The target is a bacterial DUF2237 domain-containing protein.

Target sequence: MELCMQLNVIGEPLEPCCLDPVTGWMRNGFCDMYEDDVGMHHVCVQVSAEFLEFSKENGNDLTTANEHFPGLKPGDKWCLCTARWMQAFNQDMAPKIFIKSTSIEVLNYIPLPILQQMACDV

Starting minibinder: QLSKEEKRKIVKELLKEELGIAVVLMTEEELDKFAEKAAKKFKKKGIDLDKDTIKEILKEIKKDMH

Predicted structure:
Amino acid sequence: MELCMQLNVIGEPLEPCCLDPVTGWMRNGFCDMYEDDVGMHHVCVQVSAEFLEFSKENGNDLTTANEHFPGLKPGDKWCLCTARWMQAFNQDMAPKIFIKSTSIEVLNYIPLPILQQMACDV
Amino acid sequence: QLSKEEKRKIVKELLKEELGIAVVLMTEEELDKFAEKAAKKFKKKGIDLDKDTIKEILKEIKKDMH
């Protein structure tokens, strides 16, 4: 059984976020922590059309594919930068999250009750 | 003397130390100011990293953020 050795925000083994499109800083399907990941791509989200437009208007175009990024469609899952999730939450535009697939490192920035409020995998 | 990879590592360490996740939301103007301050620090330390090189590296780092 292949499990990530890192923990999620409820202290359990971190579950994969998505393998299609494959996500994660290391493109291993996990929103796991790496020291060289300055963006802290730790929040496993399910994007909506509304969030994708918000993100594009605010400087993070997630819809356009390039050599290193697959481009996202409504319903896709992705390991989003922690600060970008916080930006969206502050404007009531935060996408739903998968608690079991969101790294425990996020608790350094976002209280668990807020993450639980936005959870879709309870 | 420093390779591109060594320069990138040095810049990433400085970002983590001084900015943390705040770098994700920084504007072009803020990145320019950061690059200028960083270049002055590196010059005092004898590290061969000028403002233009730092700014290029910062843009590359930001491009990978999603």

All structures and binding outcomes here were computed, not measured.

The first variant put K16E and I21V into the starting binder, the initial reference, and predicted binding was far lower. Binder K16 had hydrogen-bonded to the backbone of target E35, while I21 lay against target M40, A83 and Y109. The variant could not be placed reliably. A negative charge near E35 and a shorter hydrophobic side chain could each have hurt.

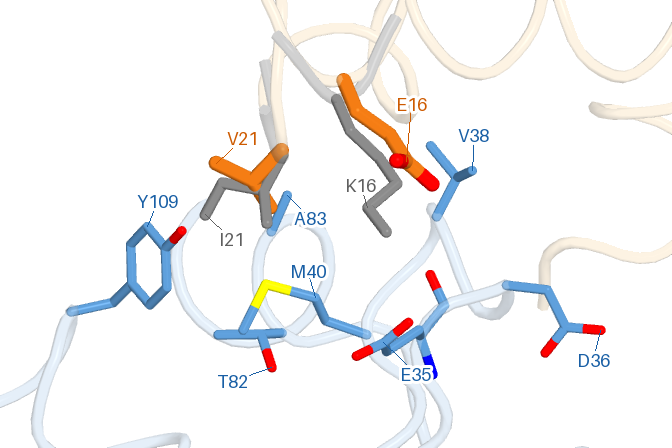
I21V and K16E with target E35, M40, A83 and Y109, showing old side chains in gray, new ones in orange and target residues in blue. In every panel, a dashed line is a polar contact in that particular model; the description keeps to bonds found in a majority of the models.

Pairing K16L with D64H greatly weakened predicted affinity. In the reference, binder D64 rested on target W25 and K16 bonded to the target backbone. Leucine has no side-chain donor for such a bond, but with two swaps and no dependable structure, the cause stayed open.

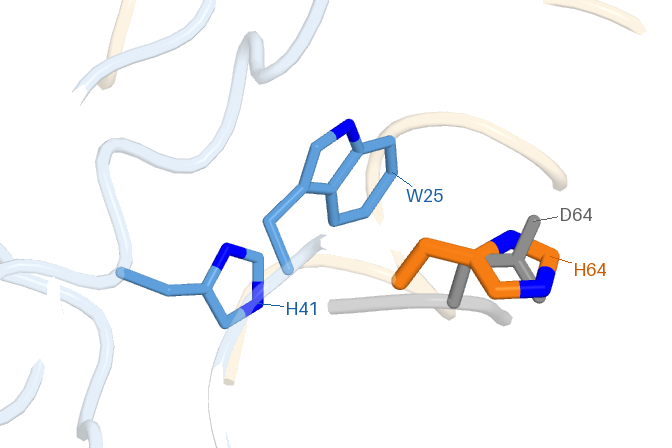
D64H laid onto the reference pose, with target W25 and H41.

With L15F and I21V, the target was expected to be held far more weakly. Binder L15 had touched target V38, and I21 had covered the patch around target M40. No clear binding mode emerged. I21V had now appeared in two poor variants, though never alone, and the bulkier ring at 15 may also have fitted badly.

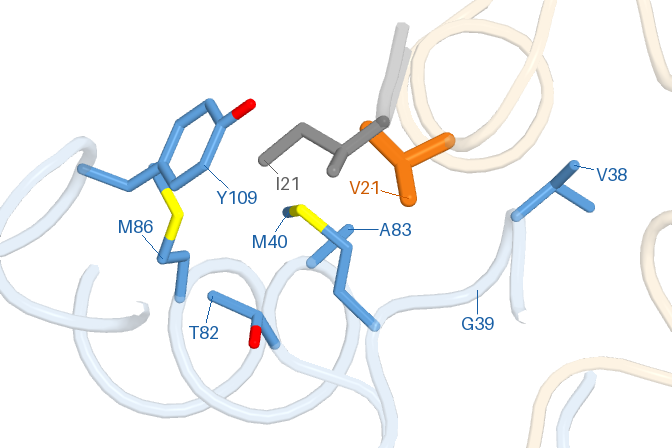
I21V among target M40, T82, A83 and Y109.

The K12Y and L25N variant performed worse than the reference in the prediction. Binder Y12 kept the lysine's hydrogen bond to the backbone of target D36 and added one to that of V38. However, N25 only grazed target Q87, where leucine had covered A83, R84 and Q87. Binder V24 also lost target G39 and C81, while binder K16, M65 and H66 gained contacts. The thinner hydrophobic contact along helix 2 plausibly outweighed those gains, although removing the charge at 12 may have mattered too.

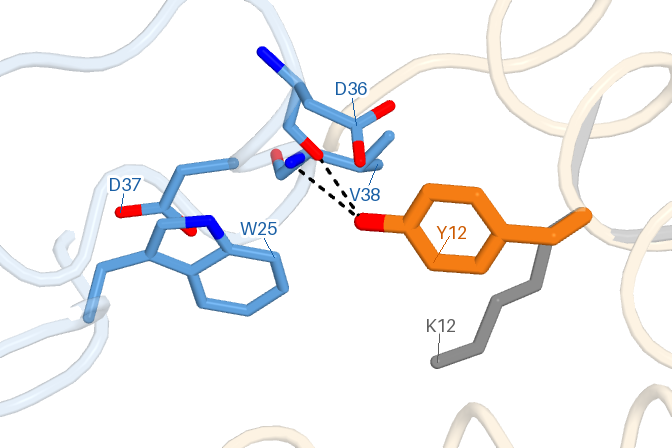
K12Y with target D36 and V38, the old binder laid onto the new pose.

For K16L alone, computed binding was far lower, and the binder's position became uncertain. This swap was therefore damaging without D64H. The likely reason is that lysine offered a hydrogen bond and a positive charge to the acidic target loop around E35, and leucine offered neither.

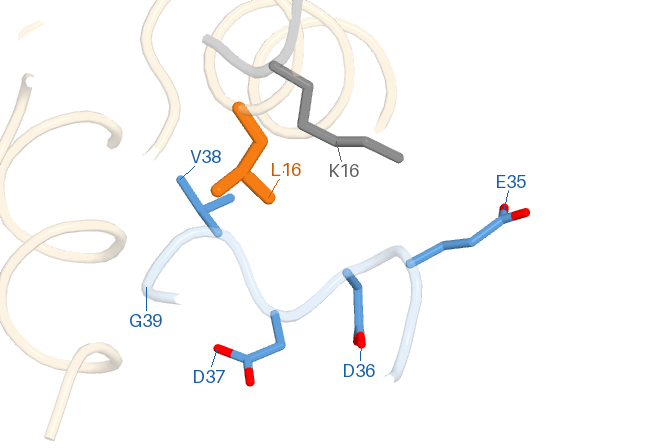
K16L laid onto the reference pose, beside target E35, D36, D37 and V38.

H66Q sharply reduced modelled affinity. The binder's terminal H66 had leaned on target L62 and F69, with its backbone hydrogen-bonded to target H41, N60 and C81. Glutamine could in principle make the same backbone bonds, so losing the ring may have been the problem, but there was no trustworthy pose to check.

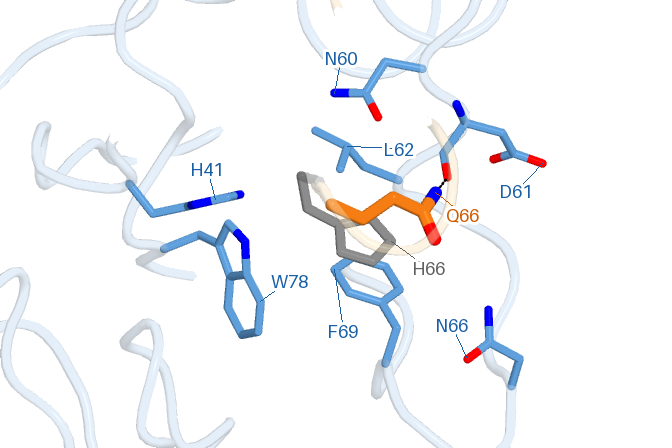
H66Q with target H41, N60, L62 and F69.

With L15Y, the predicted hold on the target was weaker. Binder L15 had sat against target V38, and the tyrosine version had no well-defined placement. Together with the earlier L15F variant, this suggested that the spot suited an aliphatic side chain better than a large aromatic one.

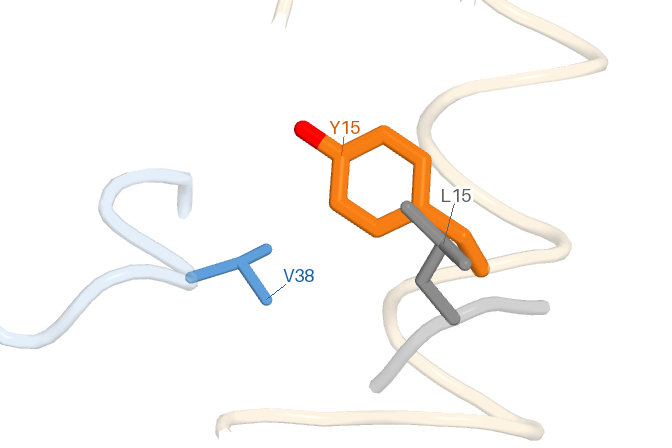
L15Y next to target V38.

The H66P variant was predicted to bind better than the reference and took its place. Proline kept the contact with target F69 and the backbone bond to H41, but gave up target N60, L62 and C81. Binder M65 gained a backbone bond to target H41 and lost C81. The contacts alone don't explain the gain. Perhaps proline's ring stiffened the tail while still offering F69 a nonpolar surface, which flexible, polar glutamine would do poorly.

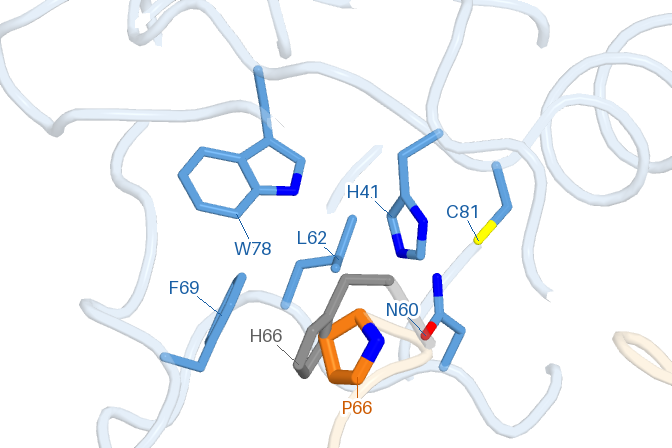
H66P with target H41, N60, L62, F69 and C81.

For D64Y, added to the H66P reference, predicted binding was lower. Like the aspartate, binder Y64 touched target W25 and bonded through its backbone to target H41, and it also reached target H68. Nothing in those contacts accounted for the drop.

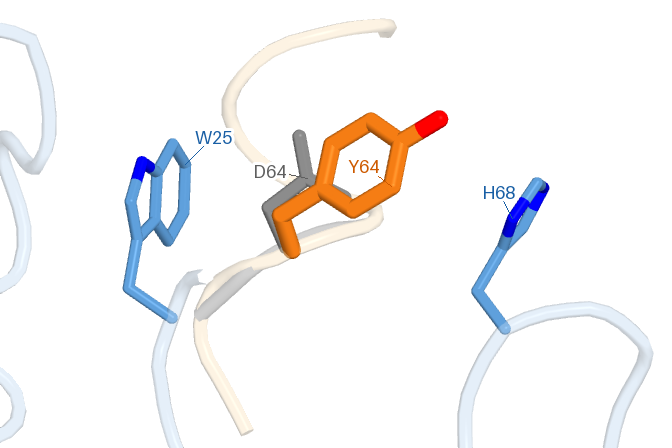
D64Y with target W25 and H68.

K63H together with M65T cut predicted affinity severely and left no reliable complex. Binder K63 had only brushed target H68, whereas M65 lay on target V38 and G39 and made a backbone bond to H41. That made short, branched threonine the likelier culprit, since it lacks methionine's reach, but neither swap was tested alone.

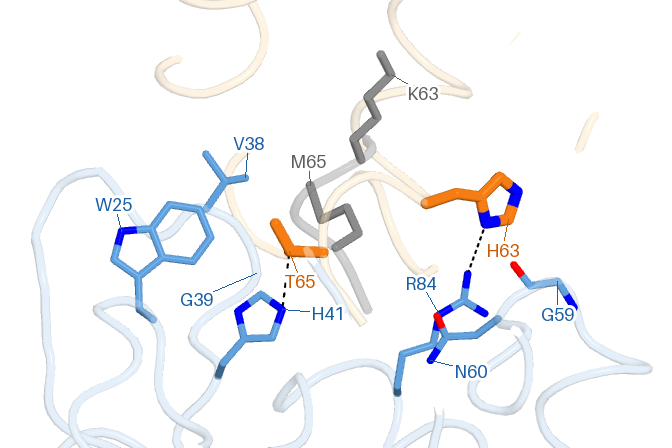
M65T and K63H with target W25, V38, G39 and H41.

With E13D and D64N, the target was expected to be held much more loosely. Binder E13 had no consistent target contact, and D64 sat on target W25. The variant gave no convincing pose. Aspartate is a poorer helix former than glutamate and may have unsettled helix 1, or the change at 64 may have disturbed the tail.

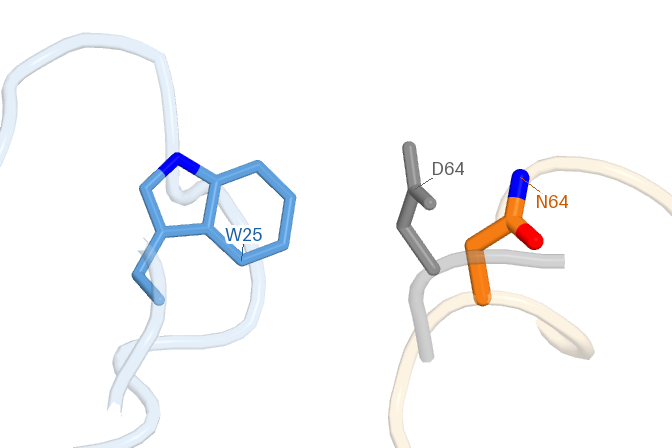
D64N beside target W25.

The E13Q and V24I variant fared far worse than the reference in the computation, with no settled binding mode. Binder V24 had nestled among target G39, C81, A83 and R84, its backbone bonded to R84. Such a snug site may have had no room for another carbon, though E13Q could not be ruled out.

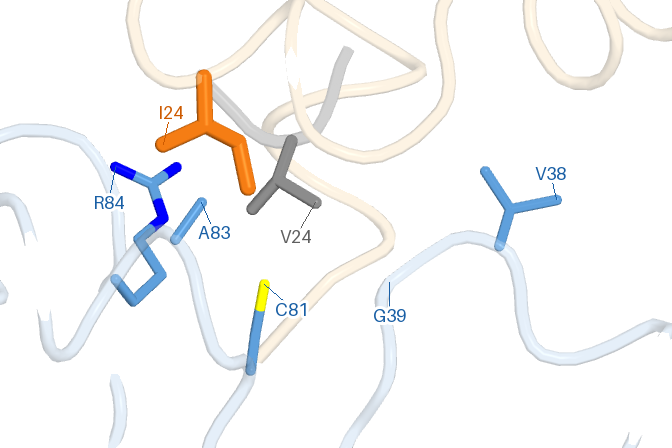
V24I among target G39, C81, A83 and R84.

For L25F plus K63R, modelled binding was far lower, and the pose was uncertain. Binder L25 had fitted against target A83, R84 and Q87, while K63 hardly met the target. A rigid phenyl ring may have been too bulky for that face of the target helix.

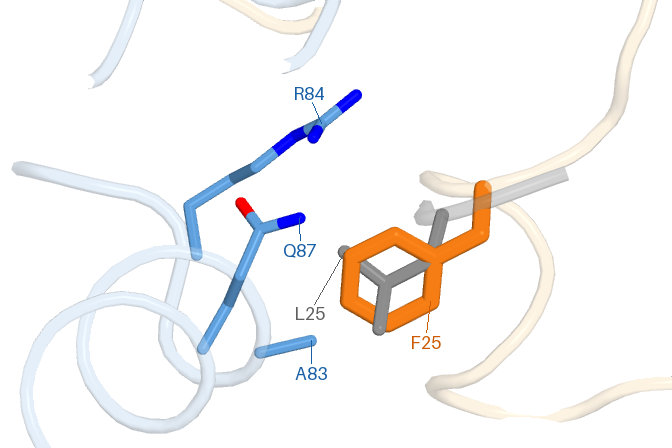
L25F with target A83, R84 and Q87.

I21A alone greatly weakened predicted affinity. In the reference, binder I21 spanned target M40, T82, A83 and Y109. The variant could not be positioned with confidence, but alanine's methyl group would presumably leave most of that largely hydrophobic patch uncovered. Both I21V variants were consistent with this reading.

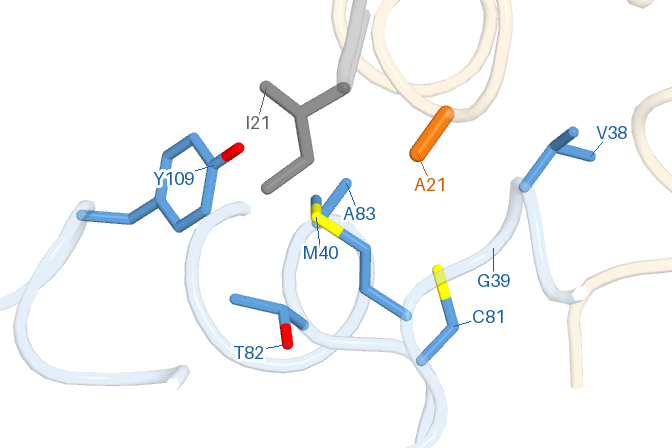
I21A with target M40, T82, A83 and Y109.

With V23H and D64Y, the target was predicted to be held more tightly, and both swaps joined H66P in the reference. Binder V23 had scarcely reached target V38, but H23 pressed against it and hydrogen-bonded to its backbone. Binder Y64 touched target W25 and H68 and bonded to the backbone of W25, while its own backbone switched partners from target H41 to R27.

Elsewhere, binder K12 gained a salt bridge to target D36, K63 gained a backbone bond to target N66, and M65 traded target V38 for G24. Since D64Y alone had done worse, H23 seems to have made the difference, either through its own contacts or by favoring an arrangement that suited the tyrosine.

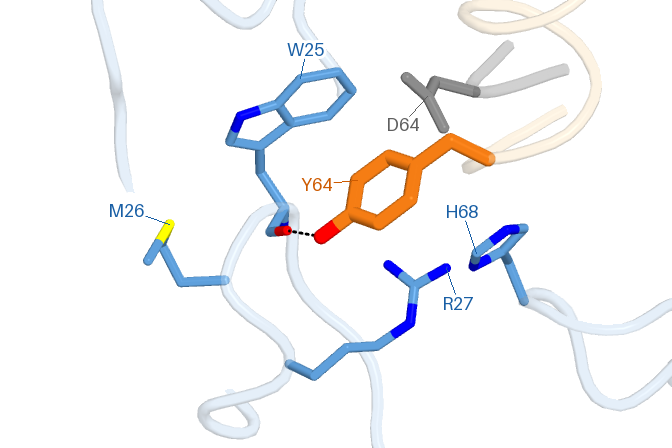
D64Y with target W25, M26, R27 and H68.

The F42L and K63R variant outperformed the reference in predicted binding, and both swaps were kept. Binder position 42 made no lasting target contact before or after. R63 retained the backbone bond to target N66, lay against that residue and formed a salt bridge with target E67. Arginine's longer reach is a reasonable explanation, although F42L could have acted through the binder's fold. The result also pointed to L25F as the trouble in the earlier K63R pairing, albeit on a different background.

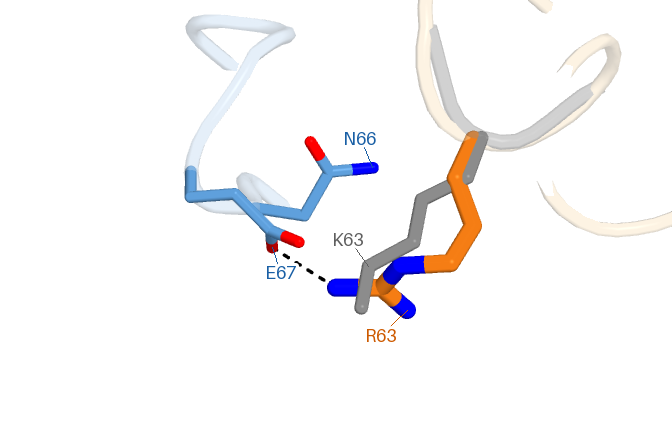
K63R with target N66 and E67.

For L25I with M65F, computed binding was lower. Binder I25 met the same target residues as leucine. M65 by now lay among target G24, W25, R27, H41, W78 and C79, and phenylalanine kept all but C79. The salt bridges from binder K12 to target D36 and from binder R63 to target E67 also disappeared. Either change in shape may have nudged the binder out of register.

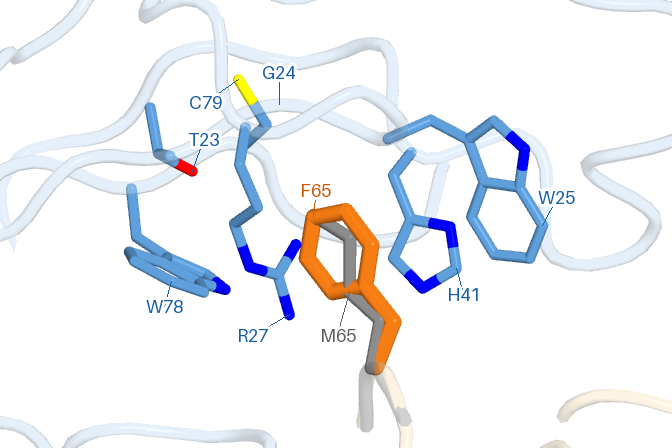
M65F among target G24, W25, R27, H41, W78 and C79.

L25A lowered predicted affinity steeply and gave no credible pose. Alanine was probably too short to replace leucine's contact with target A83, R84 and Q87. Variants carrying asparagine, phenylalanine or isoleucine here had also lost, each alongside another swap, which fitted a preference for leucine's size, shape and nonpolar character.

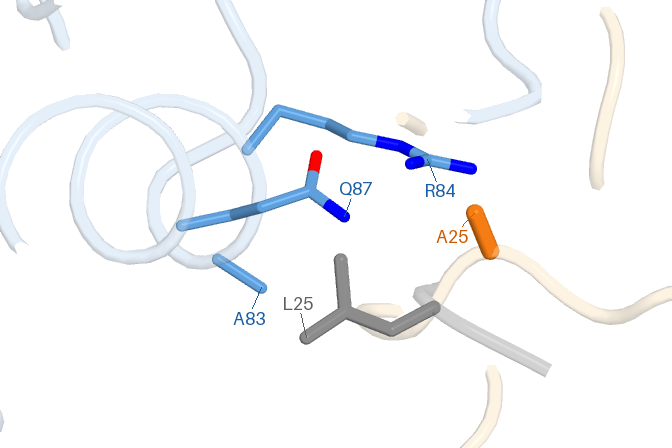
L25A laid onto the reference pose, with target A83, R84 and Q87.

The best design overall carried V23H, F42L, K63R, D64Y and H66P. It was predicted to bind far better than the start, with a confidently modelled interface.

Final sequence: QLSKEEKRKIVKELLKEELGIAHVLMTEEELDKFAEKAAKKLKKKGIDLDKDTIKEILKEIKRYMP

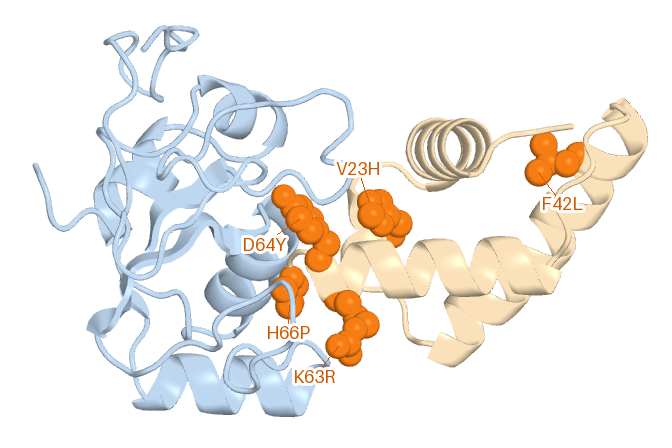
The whole final complex, with the target in pale blue, the binder in pale orange and side chains that differ from the start as orange spheres.

For this target, the predictions favored a closely fitted aliphatic set on binder helix 2: I21 against target M40 and Y109, V24 against G39 and C81, and L25 along A83, R84 and Q87. At the target's acidic loop, they favored lysines at binder 12 and 16 for D36 and E35, with leucine retained at 15 and a hydrogen-bonding histidine at 23 for target V38. At the binder's C-terminus, the preferred combination was arginine at 63 for target E67, tyrosine at 64 for target W25 and H68, flexible methionine at 65 near target H41 and W78, and proline at 66 on target F69.

The predictions argued against shrinking binder I21 or L25, replacing K16 with a nonpolar or acidic residue, putting an aromatic ring at 15 or glutamine at 66, and using Y64 without H23. Swaps at 13, 24 and 65 were also disfavored, though that evidence came only from paired changes.